The target is a bacterial response regulator.

Target sequence: MSMGARILLVEDDAINLELLDFLVSDAGYETLLARDGMEGVEQARREQPDLIIMDILMPRMDGYEAAREIRRIPELQDTPMIAVTALAMAGDREKIEQAGFDGYISKPIQIKYFLEQIESYLRSRSEAG

Starting nanobody (VHH), numbered sequentially along the chain: QVQLQESGGGLVQPGGSLRLSCAASGLTSSNNVMGWFRQAPGKEREFVAMILLSVDFTDYADSVKGRFTISRDNGKNTVYLQMDSLKPEDTAVYYCAARSRSGGRYTRAEGYASWGQGTQVTVSS

Computed backbone of the complex, before any changes:
């Protein structure tokens, strides 16, 4: 039951966050919006979303730090968490995994693939329960 | 009230080009999705293209991708559809439409609250 799922979007750039919000909302999901890593951690704890999509490069608390904080929250240890990144190096994949992300989506976002990934992660969680 | 007026339709030979315009009035900050749909005789209204005005995000139906381009006036409420490499199957009445961000799937006509009168595009050999 992935329709109506609540998805936390963490992105410091207002234009990028608006686009993510539009794409995800238009696909039928409920969105929760955070403009930085600290807000992302706070909302994840409070709202306990079904999926977290988070940009890596953010000022102050980056996506790696925010992901580590989220994984320290017991209720969120199994919550799917996807990094959004301009991944260019092999070492970035290892850092993403070590921070607690379950996967990543490369920039620039390809809409069909992006939405398919969301559905896939939500379906895997639903089938596991 | 949002009011939409299309112009630029006409008769053109296969391979030709047309540019449609949609002049909008009464738009508010909440009406930031505009789209083009088309309807051929006996068929349902189908998605052609959309633009999210706030960030200039665009998307297209697969059947027109690479041939059609949606754009807008900088600072004005006029949206354009540049149609190149036109084919007979592009023949239809083209409608401009507007909706809020929360209108459901942007490819589905029922999410759009405001519509123009339509402009005929005919592509014949």
């Amino acid at each position: 039951m992935s329709m109506g799922a609540r998805i936390l979007l963490v992105e410091d750039d207002a234009i990028n966050l608006e686009l993510l919000d539009f794409l995800v909302s238009d696909a039928g999901y409920e969105t929760l919006l955070a403009r930085d890593g600290m807000e992302g951690v706070e909302q994840a704890r409070r709202e306990q979303p079904d999926l977290i999509i988070m940009d890596i490069l953010m000022p102050r608390m980056d996506g790696y730090e925010a992901a580590r904080e989220i994984r320290r929250i017991p209720e969120l240890q199994d919550t799917p968490m996807i990094a959004v990144t301009a991944l260019a190096m092999a070492g970035d994949r290892e850092k993403i995994e070590q921070a607690g992300f379950d996967g990543y989506i490369s920039k620039p976002i390809q809409i069909k693939y992006f939405l398919e990934q969301i559905e896939s992660y939500l379906r895997s969680r639903s089938e596991a329960g | 009230q949002v009011q939409l007026q299309e112009s630029g339709g006409g008769l053109v030979q296969p391979g030709g080009s047309l540019r449609l315009s949609c002049a909008a009035s009464g738009l508010t900050s909440s009406n930031n999705v505009m789209g083009w749909f088309r309807q051929a005789p006996g068929k349902e209204r189908e998605f052609v293209a959309m633009i999210l005005l706030s960030v200039d995000f665009t998307d297209y139906a697969d059947s027109v991708k690479g041939r059609f381009t949606i754009s807008r006036d900088n600072g004005k409420n006029t949206v354009y559809l540049q149609m190149d490499s036109l084919k007979p199957e592009d023949t239809a009445v083209y409608y401009c439409a507007a909706r809020s961000r929360s209108g459901g799937r942007y490819t589905r006509a029922e999410g759009y609250a405001s519509w123009g009168q339509g402009t005929q595009v005919t592509v014949s050999s």

Every structure and every effect on binding described here is computed rather than measured.

## Variant 1: G103->P

Under the G103->P variant, in the binder's CDR3, interaction with the target is predicted to be essentially unaffected. Neither the flexible glycine nor the rigid proline keeps a lasting contact with the target. The starting design remains the best design so far.

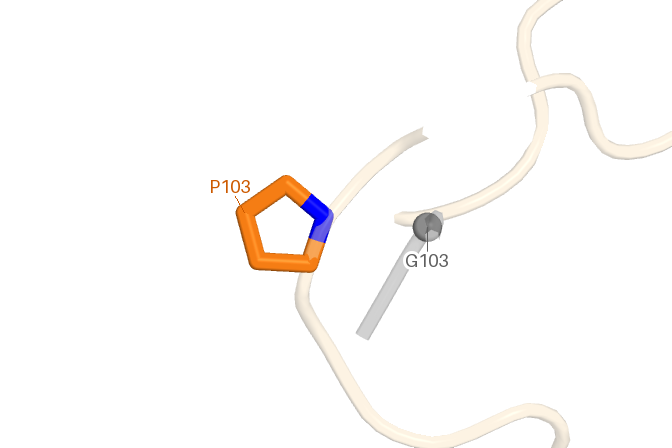
G103->P, with the old binder overlaid on the new pose; close-ups show old side chains in gray, new ones in orange and target residues in blue, though none is near enough here. Each close-up shows one of several predicted models, with close polar atoms joined by dashes; some don't hold up in repeat predictions, and the text doesn't count them.

## Variant 2: S102->G

If we introduce S102->G in CDR3, we can expect binding to hold steady. Neither residue engages the target consistently, so the serine hydroxyl appears dispensable. The change is not kept.

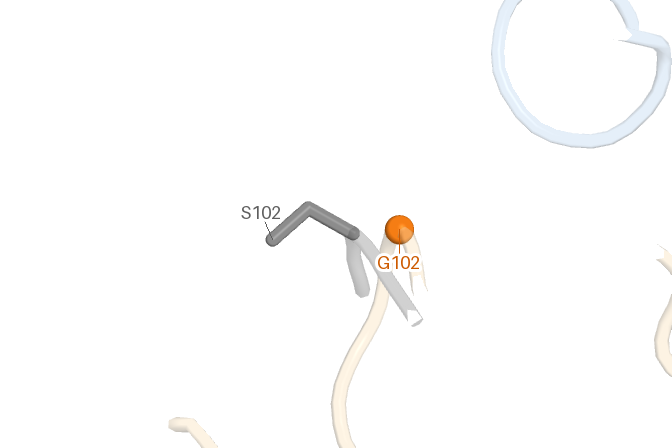
S102->G, with no target residue close enough to draw.

## Variant 3: F57->L

Versus the best design so far, the F57->L variant is predicted to be about as good a binder. In CDR2, F57 rests against a hydrophobic patch formed by target L19, F22, L23 and I111. The smaller leucine loses I111 but keeps the others, which suggests that a nonpolar side chain can serve here without being aromatic. F57 stays.

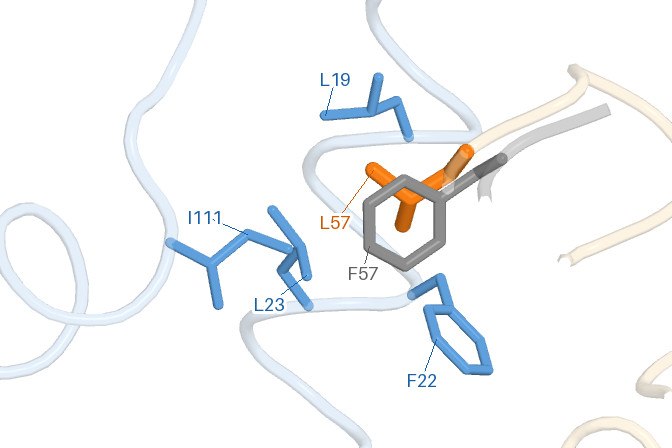
F57->L beside target L19, F22, L23 and I111.

## Variant 4: S54->E

S54->E, in CDR2, is expected to impair binding. Serine forms a hydrogen bond with target E18. Glutamate still touches E18, but replaces that bond with a close approach of two negative charges. Repulsion is the likely cost, and S54 is retained.

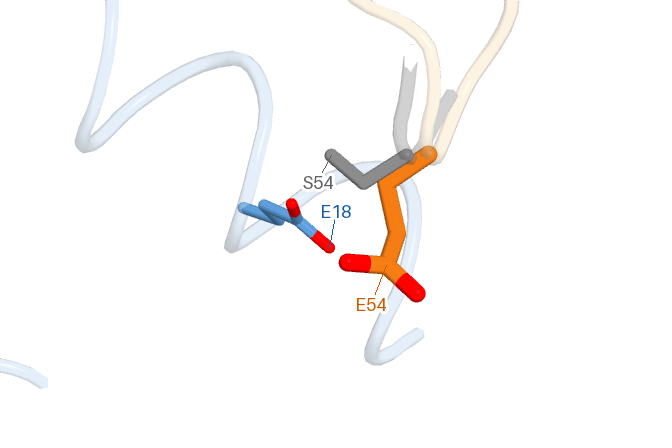
S54->E beside target E18.

## Variant 5: L52->M

With L52->M in place in CDR2, modelled binding is weaker than for the best design so far. Leucine lies against target F22, while methionine touches both F22 and target E18. The extra reach brings no net benefit, perhaps because a flexible, unbranched chain fits the ring less snugly. The change is dropped.

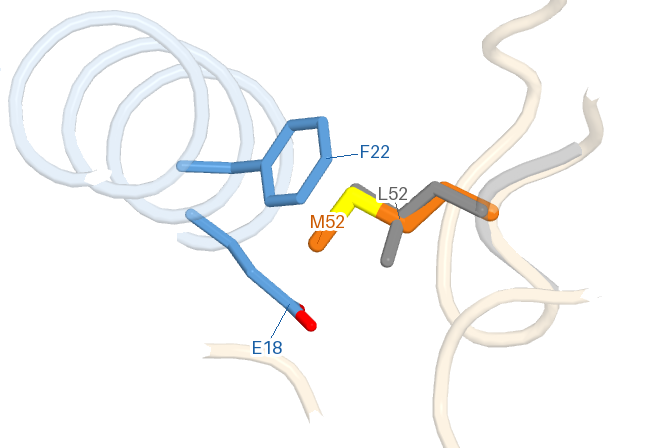
L52->M beside target E18 and F22.

## Variant 6: S54->R, R101->K, Y106->L

Under the variant combining S54->R in CDR2 with R101->K and Y106->L in CDR3, interaction is predicted to be disfavoured. R54 forms a salt bridge with target E18 in place of serine's hydrogen bond. K101, although still positive, loses arginine's salt bridge to target D21 and its contact with target F22. L106 keeps F22 and reaches target I111, but gives up tyrosine's packing and backbone hydrogen bond with target D26.

The binder also shifts. Its N32 meets target F22, its M50 moves from F22 to target I111, and its F57 leaves target F22 and L23 while gaining target I109. The losses may outweigh the new salt bridge, but no single change can be blamed, and none is kept.

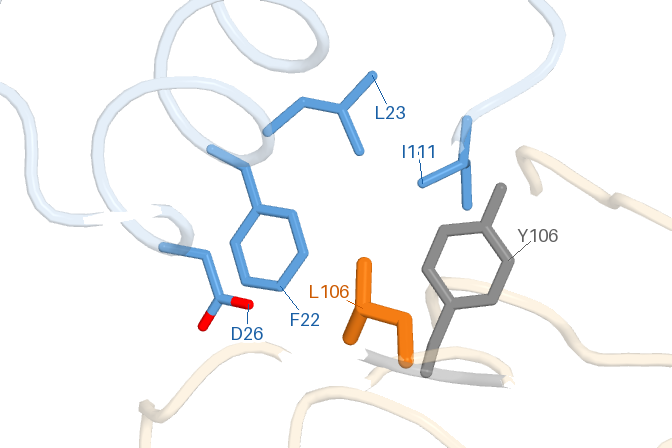
Y106->L near target F22, L23, D26 and I111, with the old binder overlaid on the new pose.

## Variant 7: V33->E, R99->K, G104->K

If we introduce V33->E in CDR1 with R99->K and G104->K in CDR3, the prediction is looser binding. E33 keeps valine's contact with target F22 but brings a negative charge close to target D26. The salt bridge from binder R99 to D26 fades to a marginal contact with lysine, and binder position 104 only grazes D26 before and after. A poorer charge match around this aspartate plausibly explains the result. All three changes are discarded.

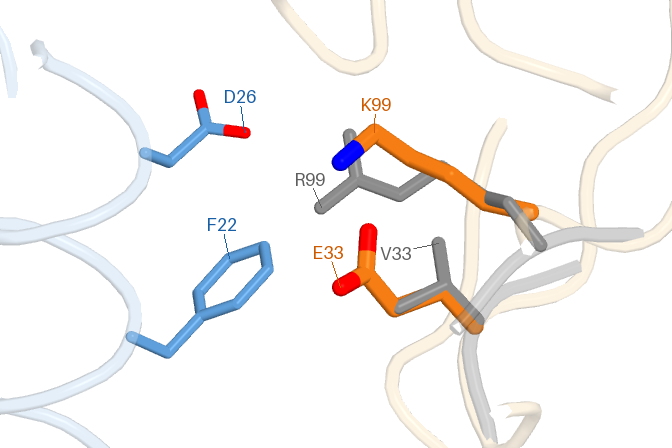
V33->E and R99->K beside target F22 and D26.

## Variant 8: V55->I

Versus the best design so far, the V55->I variant is predicted to be the stronger binder. In CDR2, valine touches target I15 and E18. Isoleucine, one carbon larger, keeps both and also reaches target L19, probably burying more of the helix's nonpolar surface. This becomes the best design so far, and I55 is carried forward.

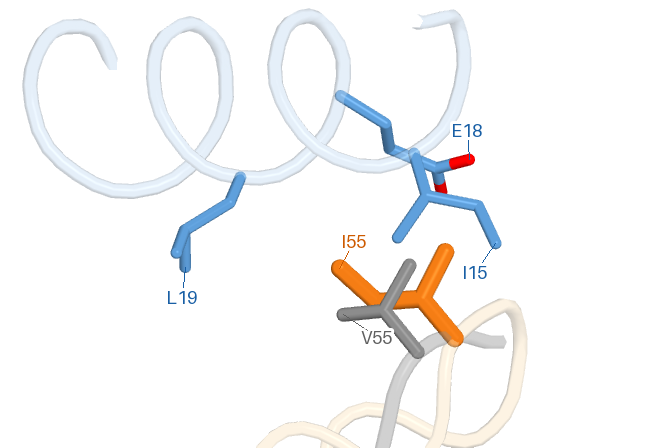
V55->I beside target I15, E18 and L19.

## Variant 9: L52->V

L52->V, in CDR2, is expected to impair binding. Both residues touch target F22, so the contacts alone do not explain the loss. Since methionine also fares worse, leucine's particular length and branching may suit the ring best of the three. L52 stays.

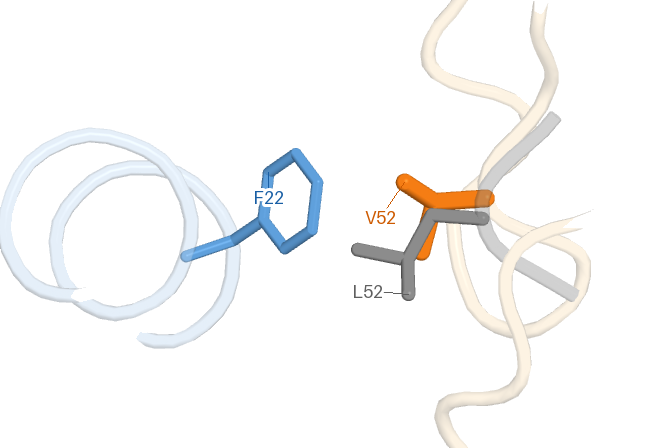
L52->V beside target F22.

## Variant 10: F57->K, D59->T, R105->G

With F57->K and D59->T in CDR2 and R105->G in CDR3, predicted binding is far weaker than for the best design so far. Beforehand, F57 covers target L19, F22, L23 and I111, binder D59 brushes I111, and binder R105 forms a salt bridge with target D26. The variant cannot be placed reliably on the target, so its contacts are unknown. A charged lysine would suit the hydrophobic patch poorly, but its effect cannot be separated from the others. None is kept.

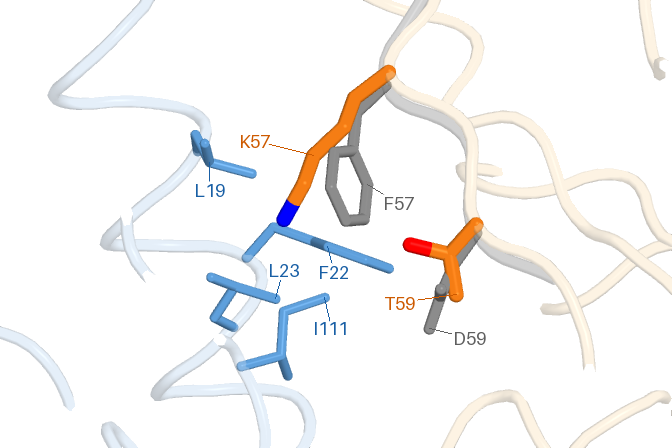
F57->K and D59->T near target L19, F22, L23 and I111, with the variant overlaid on the earlier design's pose.

## Variant 11: R101->H, Y106->A, T107->S

Under the CDR3 variant R101->H, Y106->A and T107->S, interaction is predicted to be strongly disfavoured. In the best design so far, R101 forms salt bridges with target E18 and D21. Binder Y106 lies against target F22 and D26, with a backbone hydrogen bond to the latter, while binder T107 has no persistent contact.

The new pose is too uncertain to interpret. Histidine is shorter than arginine and mostly neutral, and alanine has no ring, so lost charge pairing and packing are reasonable suspects. The changes are dropped.

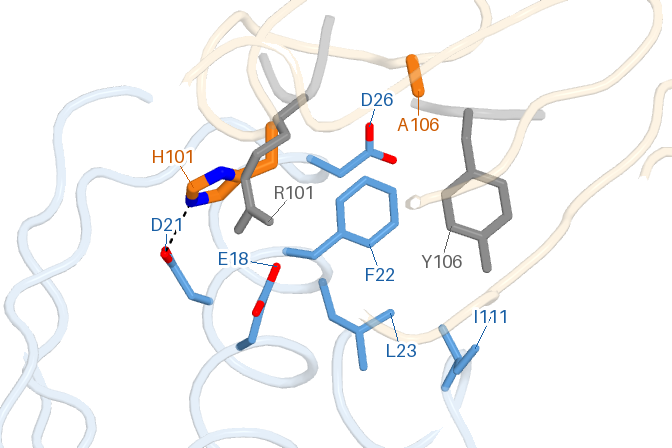
R101->H and Y106->A with target residues including E18, D21, F22 and D26.

## Variant 12: R101->S, R105->S, Y106->F

If we introduce R101->S, R105->S and Y106->F in CDR3, we can expect much looser binding. S101 loses the salt bridges to target E18 and D21, and binder S105 only skims target D26, with which arginine pairs. Binder F106 preserves tyrosine's packing against target F22 and D26 and its backbone hydrogen bond. This points to the loss of positive charge facing an acidic helix, although no change is tested alone. The best design so far stands.

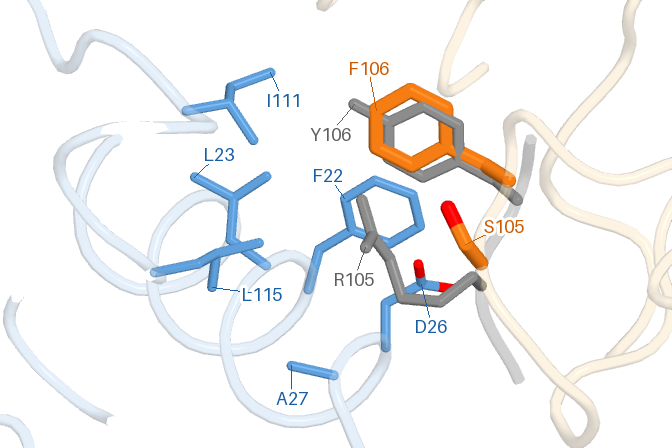
Y106->F and R105->S with target residues including F22, L23, D26 and I111.

## Variant 13: G103->P

Versus the best design so far, which now carries I55, the G103->P variant is predicted to bind about equally well. As in variant 1, neither residue at this CDR3 position settles against the target. The change is not adopted here.

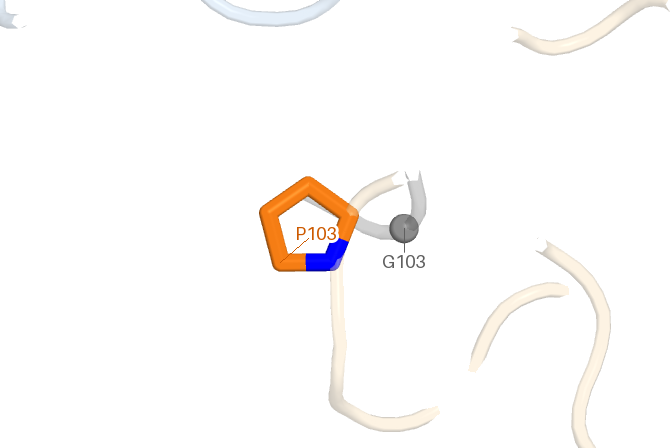
G103->P, with no target residue near enough to show.

## Variant 14: S102->G, G103->P, R105->G

Together, S102->G, G103->P and R105->G in CDR3 are expected to improve binding. Positions 102 and 103, previously without stable contacts, now lightly touch target S25 and D26, and the proline also brushes target G28 in a loop. Binder G105 trades arginine's salt bridge for a backbone hydrogen bond to target D26. The binder's unchanged G104 gains a hydrogen bond from its own backbone to that of D26.

The glycines may let the loop bend closer while proline restrains its shape. S102->G and G103->P each make little difference alone, and R105->G is never tested alone, so credit goes to the combination. All three are carried forward in the new best design so far.

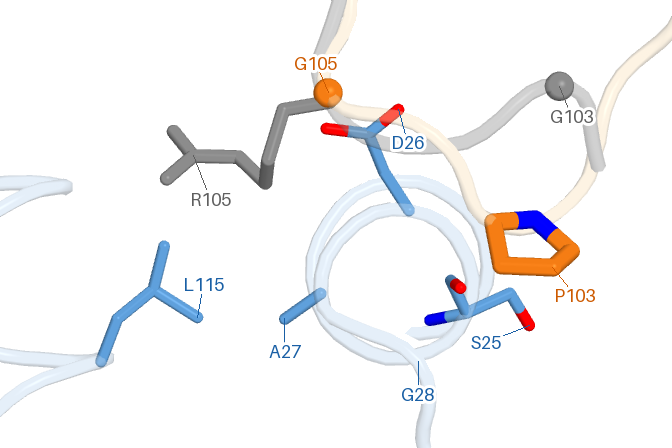
R105->G and G103->P with target residues including S25, D26 and G28.

## Variant 15: I55->T

With I55->T in place in CDR2, modelled binding is weaker than for the best design so far. Threonine, smaller and more polar, keeps target I15 and E18 but loses target L19. This mirrors variant 8 and supports the idea that nonpolar reach toward L19 matters. I55 stays.

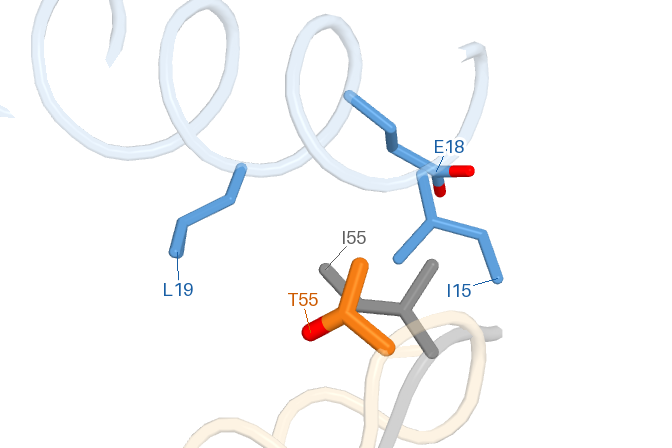
I55->T beside target I15, E18 and L19.

## The final design

The overall best is variant 14, which carries V55->I, S102->G, G103->P and R105->G. It is predicted to bind far better than the starting design, and its interface is modelled with confidence.

Final sequence: QVQLQESGGGLVQPGGSLRLSCAASGLTSSNNVMGWFRQAPGKEREFVAMILLSIDFTDYADSVKGRFTISRDNGKNTVYLQMDSLKPEDTAVYYCAARSRGPGGYTRAEGYASWGQGTQVTVSS

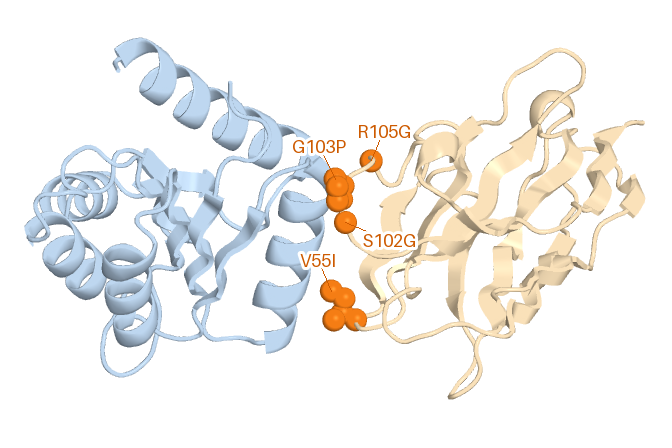
The final complex, with the target in pale blue, the binder in pale orange and side chains that differ from the start as orange spheres.

## What this target wants from a binder

The predictions favour nonpolar cover for target F22 and its neighbours. Binder V33, M50, L52, F57 and Y106 surround that ring. Leucine fares better than methionine or valine at 52, either phenylalanine or leucine serves at 57, and isoleucine, which reaches target L19, is preferred to valine or threonine at 55.

They also favour positive charges and hydrogen bond donors opposite the target's acids. Binder S54 bonds to target E18, binder R101 pairs with target E18 and D21, and binder R99 pairs with target D26. The binder backbone at 104 to 106 also bonds to D26, and arginine at 105 can give way to glycine alongside G102 and P103.

The predictions argue against an acidic residue at binder position 54. With less certainty, because the changes come in groups, they also argue against an acid at 33, lysine at 57, replacing R99 or R101 even with lysine, and removing the aromatic ring at 106.